Student: A tryptophan in a loop stands out at this site on 4-oxalocrotonate tautomerase from Alphaproteobacteria. The target's sequence is: MPGWRASPPSRATCRSTTSTLKGETAMPMINVQMFEGRTTEQRRKLAKELTEGTCRALGCTPDAVQIIITDIKKENWAEAGKLFSD

The starting minibinder, 94 residues long, is: GQVVTINVPKIEEDEDSFSDEKIDEIVKNLPIPPSLSIARKLISNIMKSVKKFAKSFFKKSKEKESVMNINITVTFPGGLEIIISIPFRLRKKQ

Backbone model:
């Protein structure tokens, strides 16, 4: 329904956002998109590094951090009208 | 709730120019509202983690050059969204 707006033009609601960024209520979702070709061990290391860095910044515990890693084929990623597979 | 989006500028640099110091410089200059200043530390830490990850890979490769695209979106329950796009062009010295 258009009345609740999925993407309003206004860019900030500082009060609510600041409260969400700190401590146990942070609960960040980290979505990573990168080219295919990484091994599970490499993904594991990336997830560990990102979790540790996020916890240092926000003061949350690792349990608050979720990470999704999505492999993208070069044929599915374009820049300047050209696929990276080209 | 409103979505607050922070876009980090693209980095098209060689291996040496994507340093922790360069990352800190980029983050310092981001147009982040003062009420969201903690996001600078988050963005900095994420970028440094991605840098470390990318360099560990490229170091083991025998290729002279690698193009690596990594796009990271961090979302929070309150509607903040941070988008970091890192299109690395890493090159080994001769």
């Amino acid at each position: 329904m258009p009345g609740w707006r999925a993407s309003p033009p206004s860019r900030a609601t500082c009060r609510s956002t600041t409260s969400t960024l700190k401590g146990e209520t942070a609960m960040p979702m980290i979505n990573v998109q990168m080219f295919e070709g990484r091994t599970t061990e490499q993904r594991r290391k990336l997830a560990k590094e990102l979790t540790e860095g996020t916890c240092r910044a926000l003061g949350c515990t690792p349990d608050a951090v979720q990470i999704i890693i999505t492999d993208i084929k070069k044929e599915n990623w374009a820049e300047a009208g050209k696929l990276f597979s080209d | 709730g409103q979505v607050v989006t922070i876009n980090v500028p693209k980095i098209e640099e060689d291996e040496d120019s994507f340093s922790d110091e360069k990352i800190d410089e980029i983050v310092k200059n981001l147009p982040i509202p003062p009420s969201l200043s903690i996001a600078r530390k988050l963005i900095s830490n994420i970028m440094k983690s991605v840098k470390k990850f990318a360099k560990s890979f490229f170091k083991k490769s025998k290729e002279k050059e690698s193009v690596m695209n990594i796009n990271i979106t961090v979302t929070f329950p309150g509607g903040l969204e941070i988008i970091i796009s890192i299109p690395f062009r890493l090159r080994k010295k001769q």

How are its mutants compared?

Tutor: Every structure and binding change here is computed from a prediction of the interface, and none is measured. Each mutant is made from the best design so far, the incumbent, and compared with it.

Student: Good or bad for binding: K41R?

Tutor: Neither, as predicted, so the start remains the incumbent. In the binder's second helix, lysine and arginine both lie against target A57 and hydrogen-bond to the backbone of target R56. One long, positive side chain stands in for another.

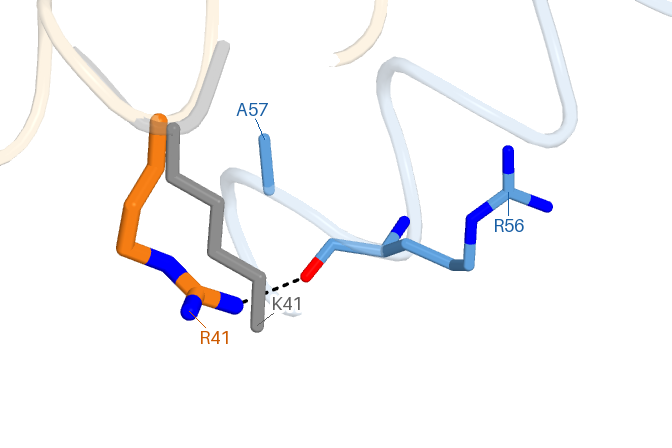
K41R beside target R56 and A57, with the old side chain gray, the new one orange and target residues blue. In every panel, a dashed line is a polar contact in that particular model; some don't hold up in repeat predictions, and the text doesn't count them.

Student: What would you expect from F57Y?

Tutor: Expect roughly unchanged binding, so it is not kept. Further along that helix, phenylalanine touches target R38 and Q42. Tyrosine retains only R38, and its hydroxyl finds no steady partner on the target.

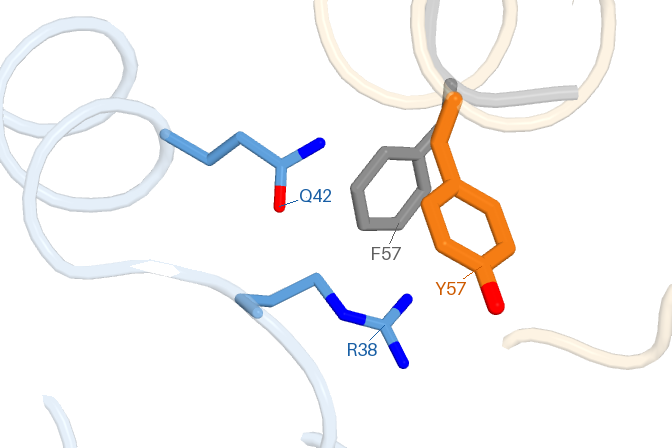
F57Y with target R38 and Q42.

Student: Should I70E go into affinity maturation?

Tutor: No; it undermines predicted binding. This third-strand isoleucine only grazes the target. Glutamate contacts target M34 and F35, hydrogen-bonds to the latter's backbone and forms a salt bridge with target R38. However, binder N69 and N71 lose target W77, and placing a charge among nonpolar groups may cost more than the new bonds repay.

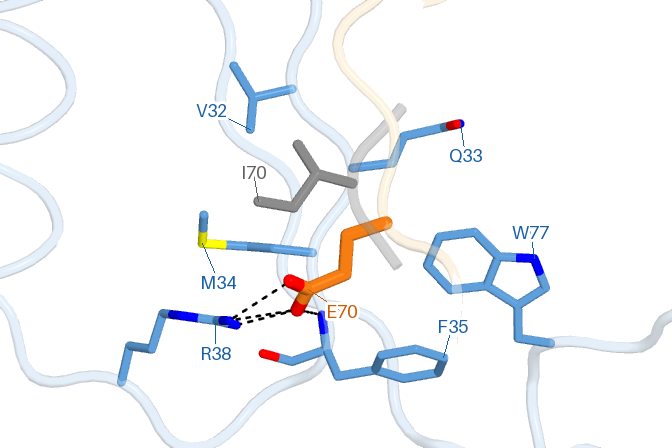
I70E among target V32, Q33, M34, F35, R38 and W77.

Student: Is G78N a stronger binder than the incumbent?

Tutor: No, it is predicted to be equivalent, and glycine stays. This loop residue brushes target T20, whereas asparagine makes no lasting contact. Binder K10 also loses its salt bridge to target E79, without evident cost.

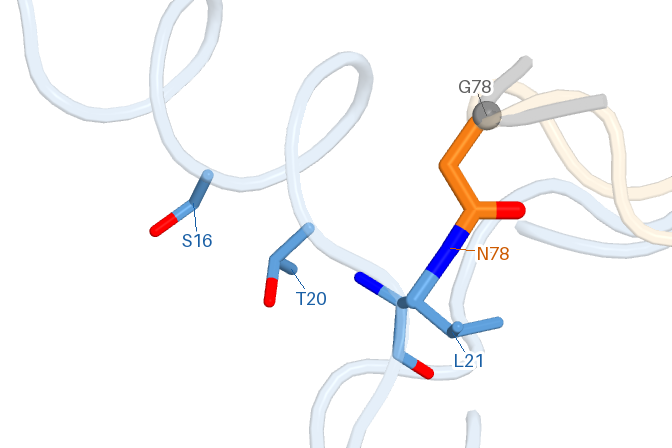
G78N near target S16, T20 and L21.

Student: Does N69Q do anything to binding at all?

Tutor: Not really; it is modelled as neutral and left out. From the third strand, either amide rests against target F35, W77 and F84, so the extra length reaches nothing new.

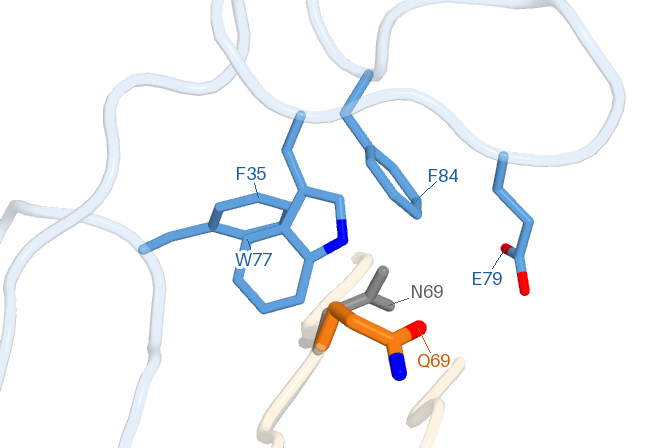
N69Q with target F35, W77, E79 and F84.

Student: With F57L, would the binder hold on more firmly?

Tutor: Yes, more firmly by prediction, and this mutant becomes the incumbent. Leucine keeps target R38 and gives up Q42, as tyrosine does, so that alone cannot explain it. Perhaps the smaller side chain lets the binder settle differently: its I70 now meets target M34, its I82 meets target L21, and its E65 pairs with target R38, although its I72 and L80 lose contacts.

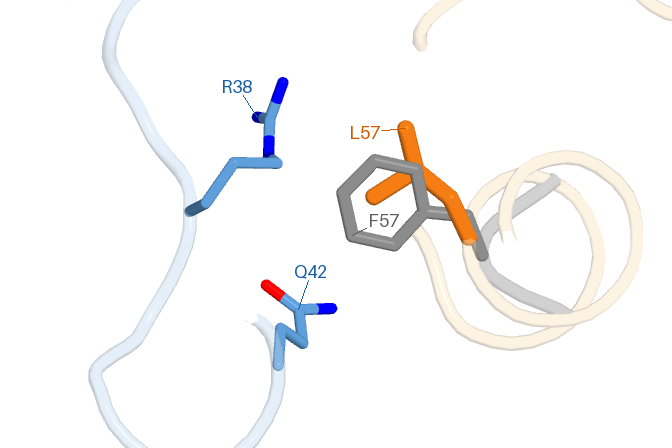
F57L with target R38 and Q42.

Student: Is I38M good or bad for binding?

Tutor: Bad, the prediction says, so isoleucine stays. From the second helix it touches target L21, K22 and L58, while methionine reaches only L58. A branched side chain may fill this space better than a flexible, linear one.

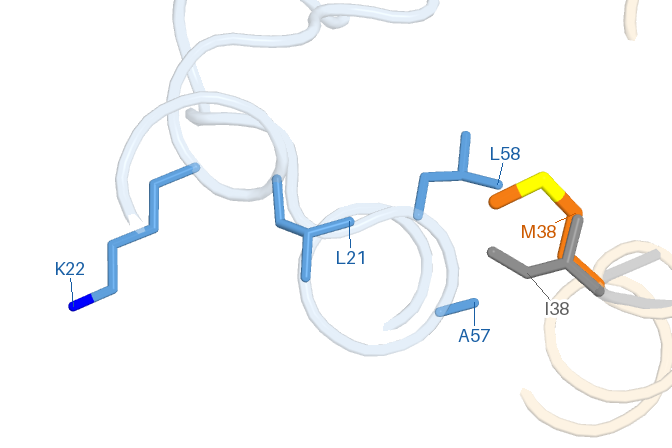
I38M with target L21, K22, A57 and L58.

Student: What should I expect if the binder carries K41S?

Tutor: Expect similar binding and the same incumbent. Serine loses lysine's hydrogen bond to the target R56 backbone and scarcely reaches target A57. Since arginine is neutral too, this helix position seems to contribute little.

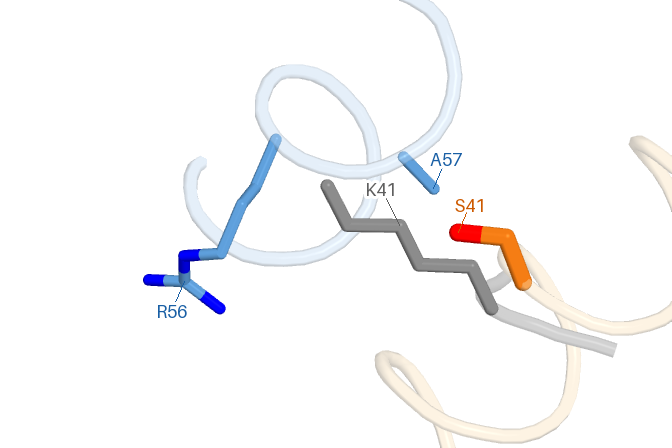
K41S beside target R56 and A57.

Student: Should I70T be carried forward?

Tutor: No; modelled binding falls. In the incumbent, this strand isoleucine nestles against target M34, which the smaller, more polar threonine merely skims. Together with the glutamate result, that suggests a preference for nonpolar bulk here.

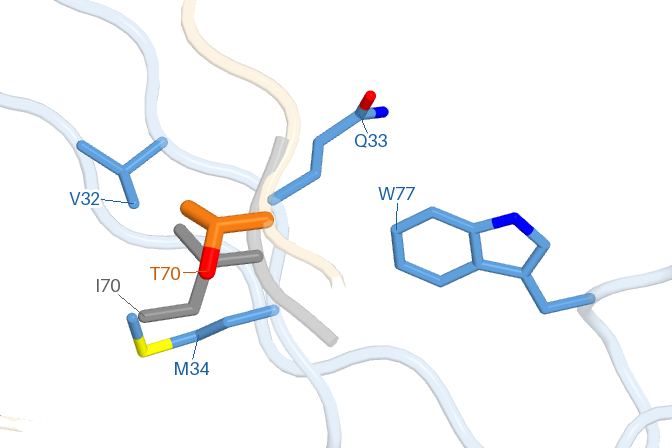
I70T among target V32, Q33, M34 and W77.

Student: Does the L42T mutant bind more strongly than the incumbent?

Tutor: No, it is predicted to be far weaker and is dropped. Leucine extends from the second helix onto T54, A57 and L58 of a target helix. Threonine hardly reaches the last two. It probably leaves a largely hydrophobic patch unfilled, and its branching near the backbone also suits helices less well.

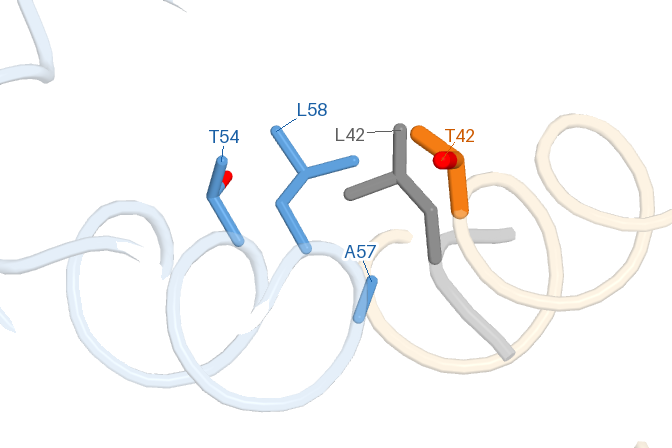
L42T facing target T54, A57 and L58.

Student: Does I82F have any effect?

Tutor: Yes, it weakens computed binding, so it is set aside. Both side chains reach target L21 from the fourth strand, so that contact does not explain the result. The ring's bulk may disturb the wider fit, since binder K10 and E65 lose their salt bridges and binder I70 loses target M34.

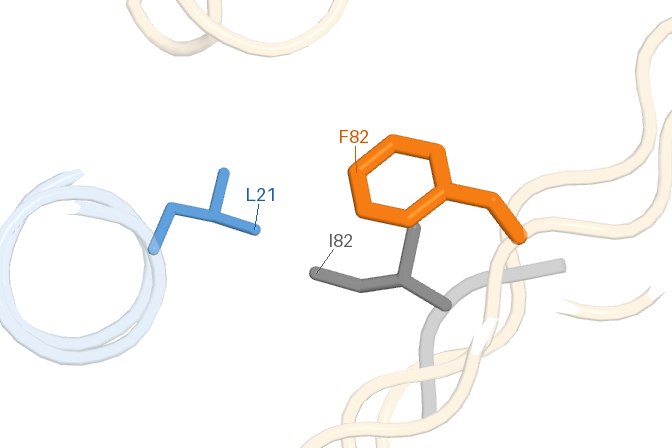
I82F beside target L21, with the old binder laid onto the new pose.

Student: Would T75I give a firmer hold?

Tutor: No, a looser one in the prediction, so threonine stays. Both residues make the same backbone hydrogen bond from the third strand to target M29. The salt bridges of binder K10 and E65 disappear again, but the local contacts offer no clear cause.

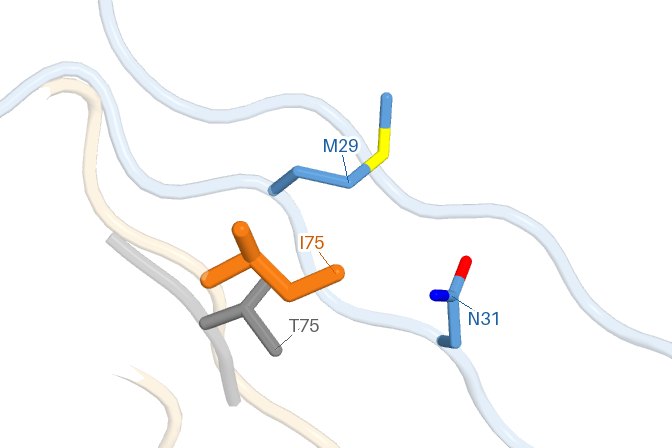
T75I with target M29 and N31.

Student: Good or bad: E65S?

Tutor: Neither, as modelled, and the incumbent stands. Serine removes this third-strand glutamate's salt bridge with target R38 and puts nothing in its place. That suggests the bridge alone explains neither the gain with F57L nor the setbacks in mutants that lose it.

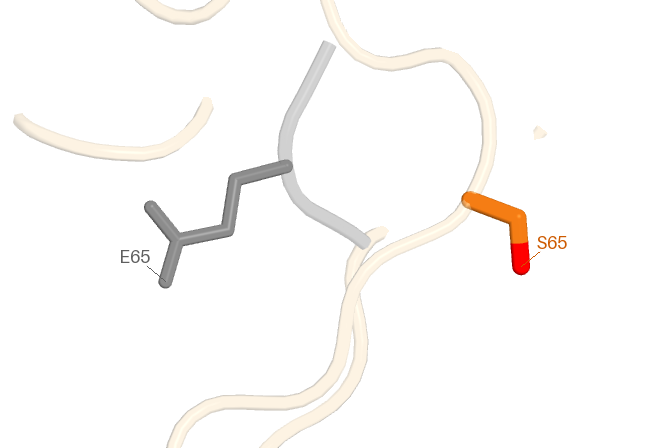
E65S with the old binder laid onto the new pose and no target residue close enough to draw.

Student: What would you expect from S66L?

Tutor: Expect stronger binding, probably; it joins F57L in the new incumbent. Serine has no stable target contact, and leucine only brushes target M34, but the pose shifts. The third strand slides by two residues, so binder N69 replaces N71 opposite target Q33. Binder F53 gains target K45, while binder L57 leaves target R38 and binder K52 loses its salt bridge to target E49. The benefit plausibly comes from the rearrangement as a whole.

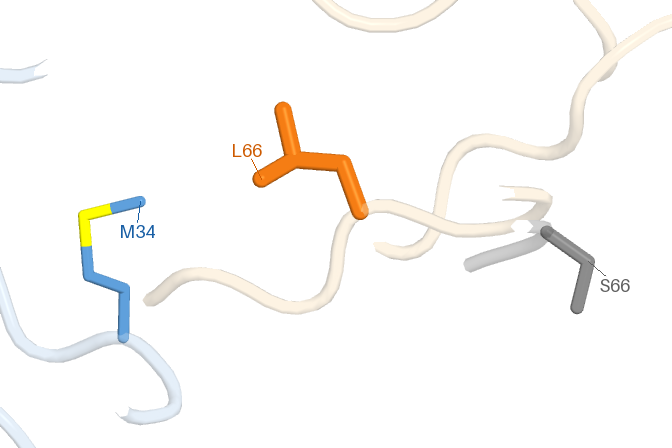
S66L near target M34, with the old binder laid onto the new pose.

Student: Does N69I belong in affinity maturation?

Tutor: It is optional; predicted binding seems unaffected, and it is not adopted. Isoleucine gives up asparagine's side-chain hydrogen bond to target Q33 but preserves the backbone pairing and the contact with target W77, which may be all this position needs.

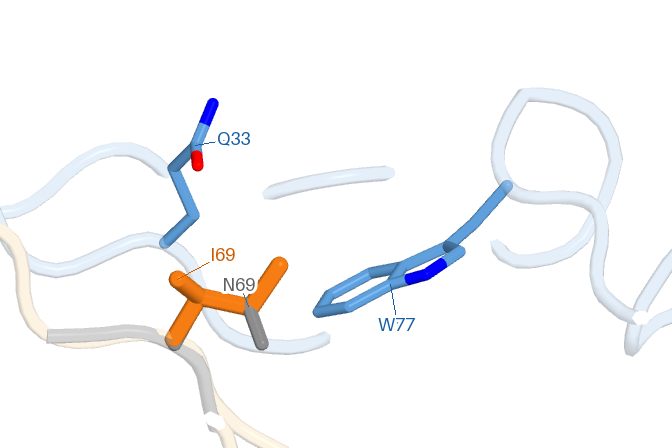
N69I with target Q33 and W77.

Student: Is I46D stronger than the incumbent?

Tutor: No, it is computed as equivalent, so isoleucine remains. Both residues touch target L50 from the second helix. Aspartate adds hydrogen bonds to the backbone and side chain of target T54, which may offset the cost of a charge beside leucine.

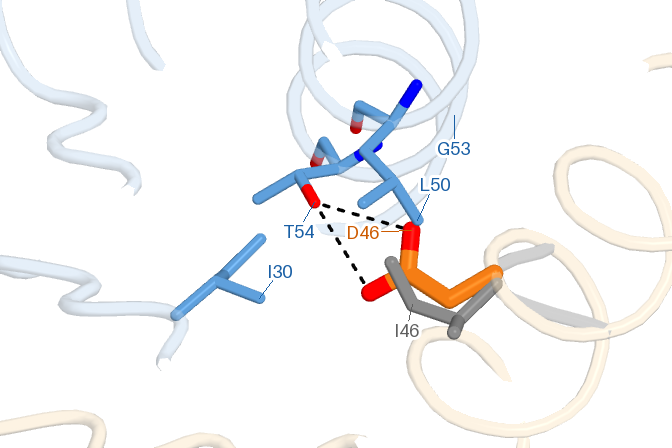
I46D among target I30, L50, G53 and T54.

Student: Does T73W change binding at all?

Tutor: Not really; the prediction is neutral, and threonine is retained. This strand position now pairs with target M29 through its backbone. Tryptophan does the same, and its large ring adds no contact.

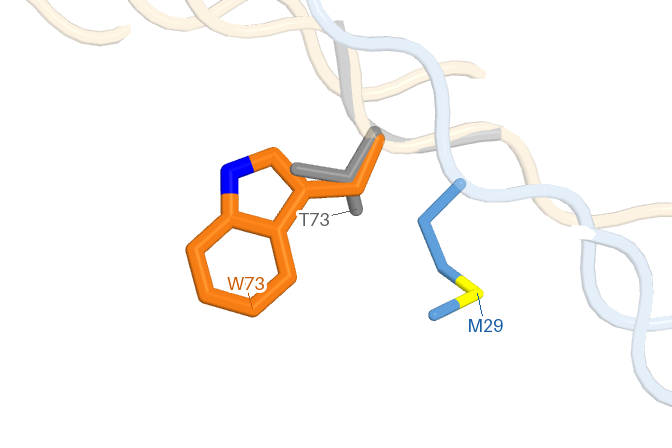
T73W beside target M29.

Student: Would the binder grip more firmly with N45D?

Tutor: No, about as firmly as before in the model, so it is not taken up. Both helix residues lie against target G53 and A57. A hydrogen bond to target R56 becomes a salt bridge, perhaps with little net benefit because water competes for the charges.

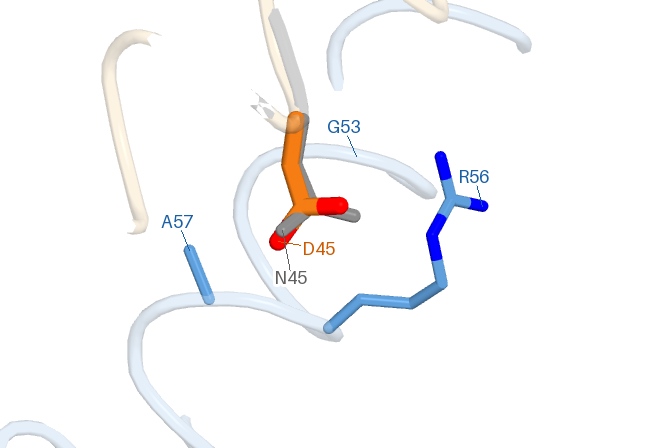
N45D with target G53, R56 and A57.

Student: Which design is best overall?

Tutor: The one carrying F57L and S66L, predicted to bind far better than the start, with a confidently modelled interface. Its sequence is: GQVVTINVPKIEEDEDSFSDEKIDEIVKNLPIPPSLSIARKLISNIMKSVKKFAKSLFKKSKEKELVMNINITVTFPGGLEIIISIPFRLRKKQ

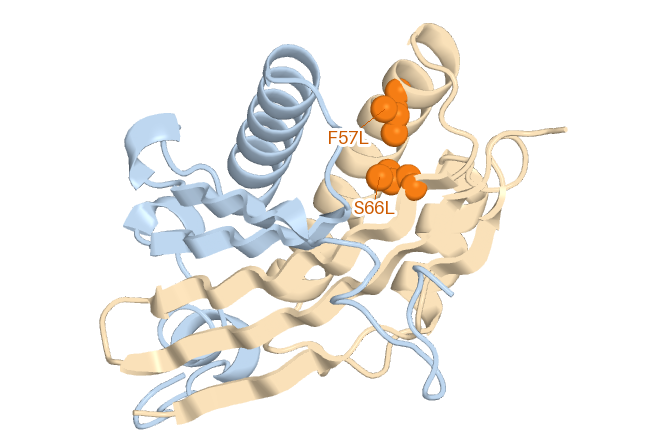
The final complex, with the target pale blue, the binder pale orange and the F57L and S66L side chains as orange spheres.

Student: So what does this target want from a binder?

Tutor: The predictions favor a strand and a helix working together. Binder positions 69, 71, 73 and 75 pair through their backbones with target Q33, N31, M29 and M27. On the helix, binder L42 covers target T54, A57 and L58, and is the most sensitive position tried. Binder F53 and M68 both meet target M34 and L46, though no mutant tests them.

The predictions also favor leucine at binder positions 57 and 66, isoleucine at 38, 70 and 82, and threonine at 75. They argue against a short polar residue at 42, polarity or charge at 70, methionine at 38, phenylalanine at 82 and isoleucine at 75, though all those comparisons precede the pose shift. Positions 41, 45, 46, 65, 69, 73 and 78 tolerate the mutations tried. Overall, well-fitted nonpolar side chains around a paired strand seem to do more for predicted binding than extra salt bridges or sheer bulk.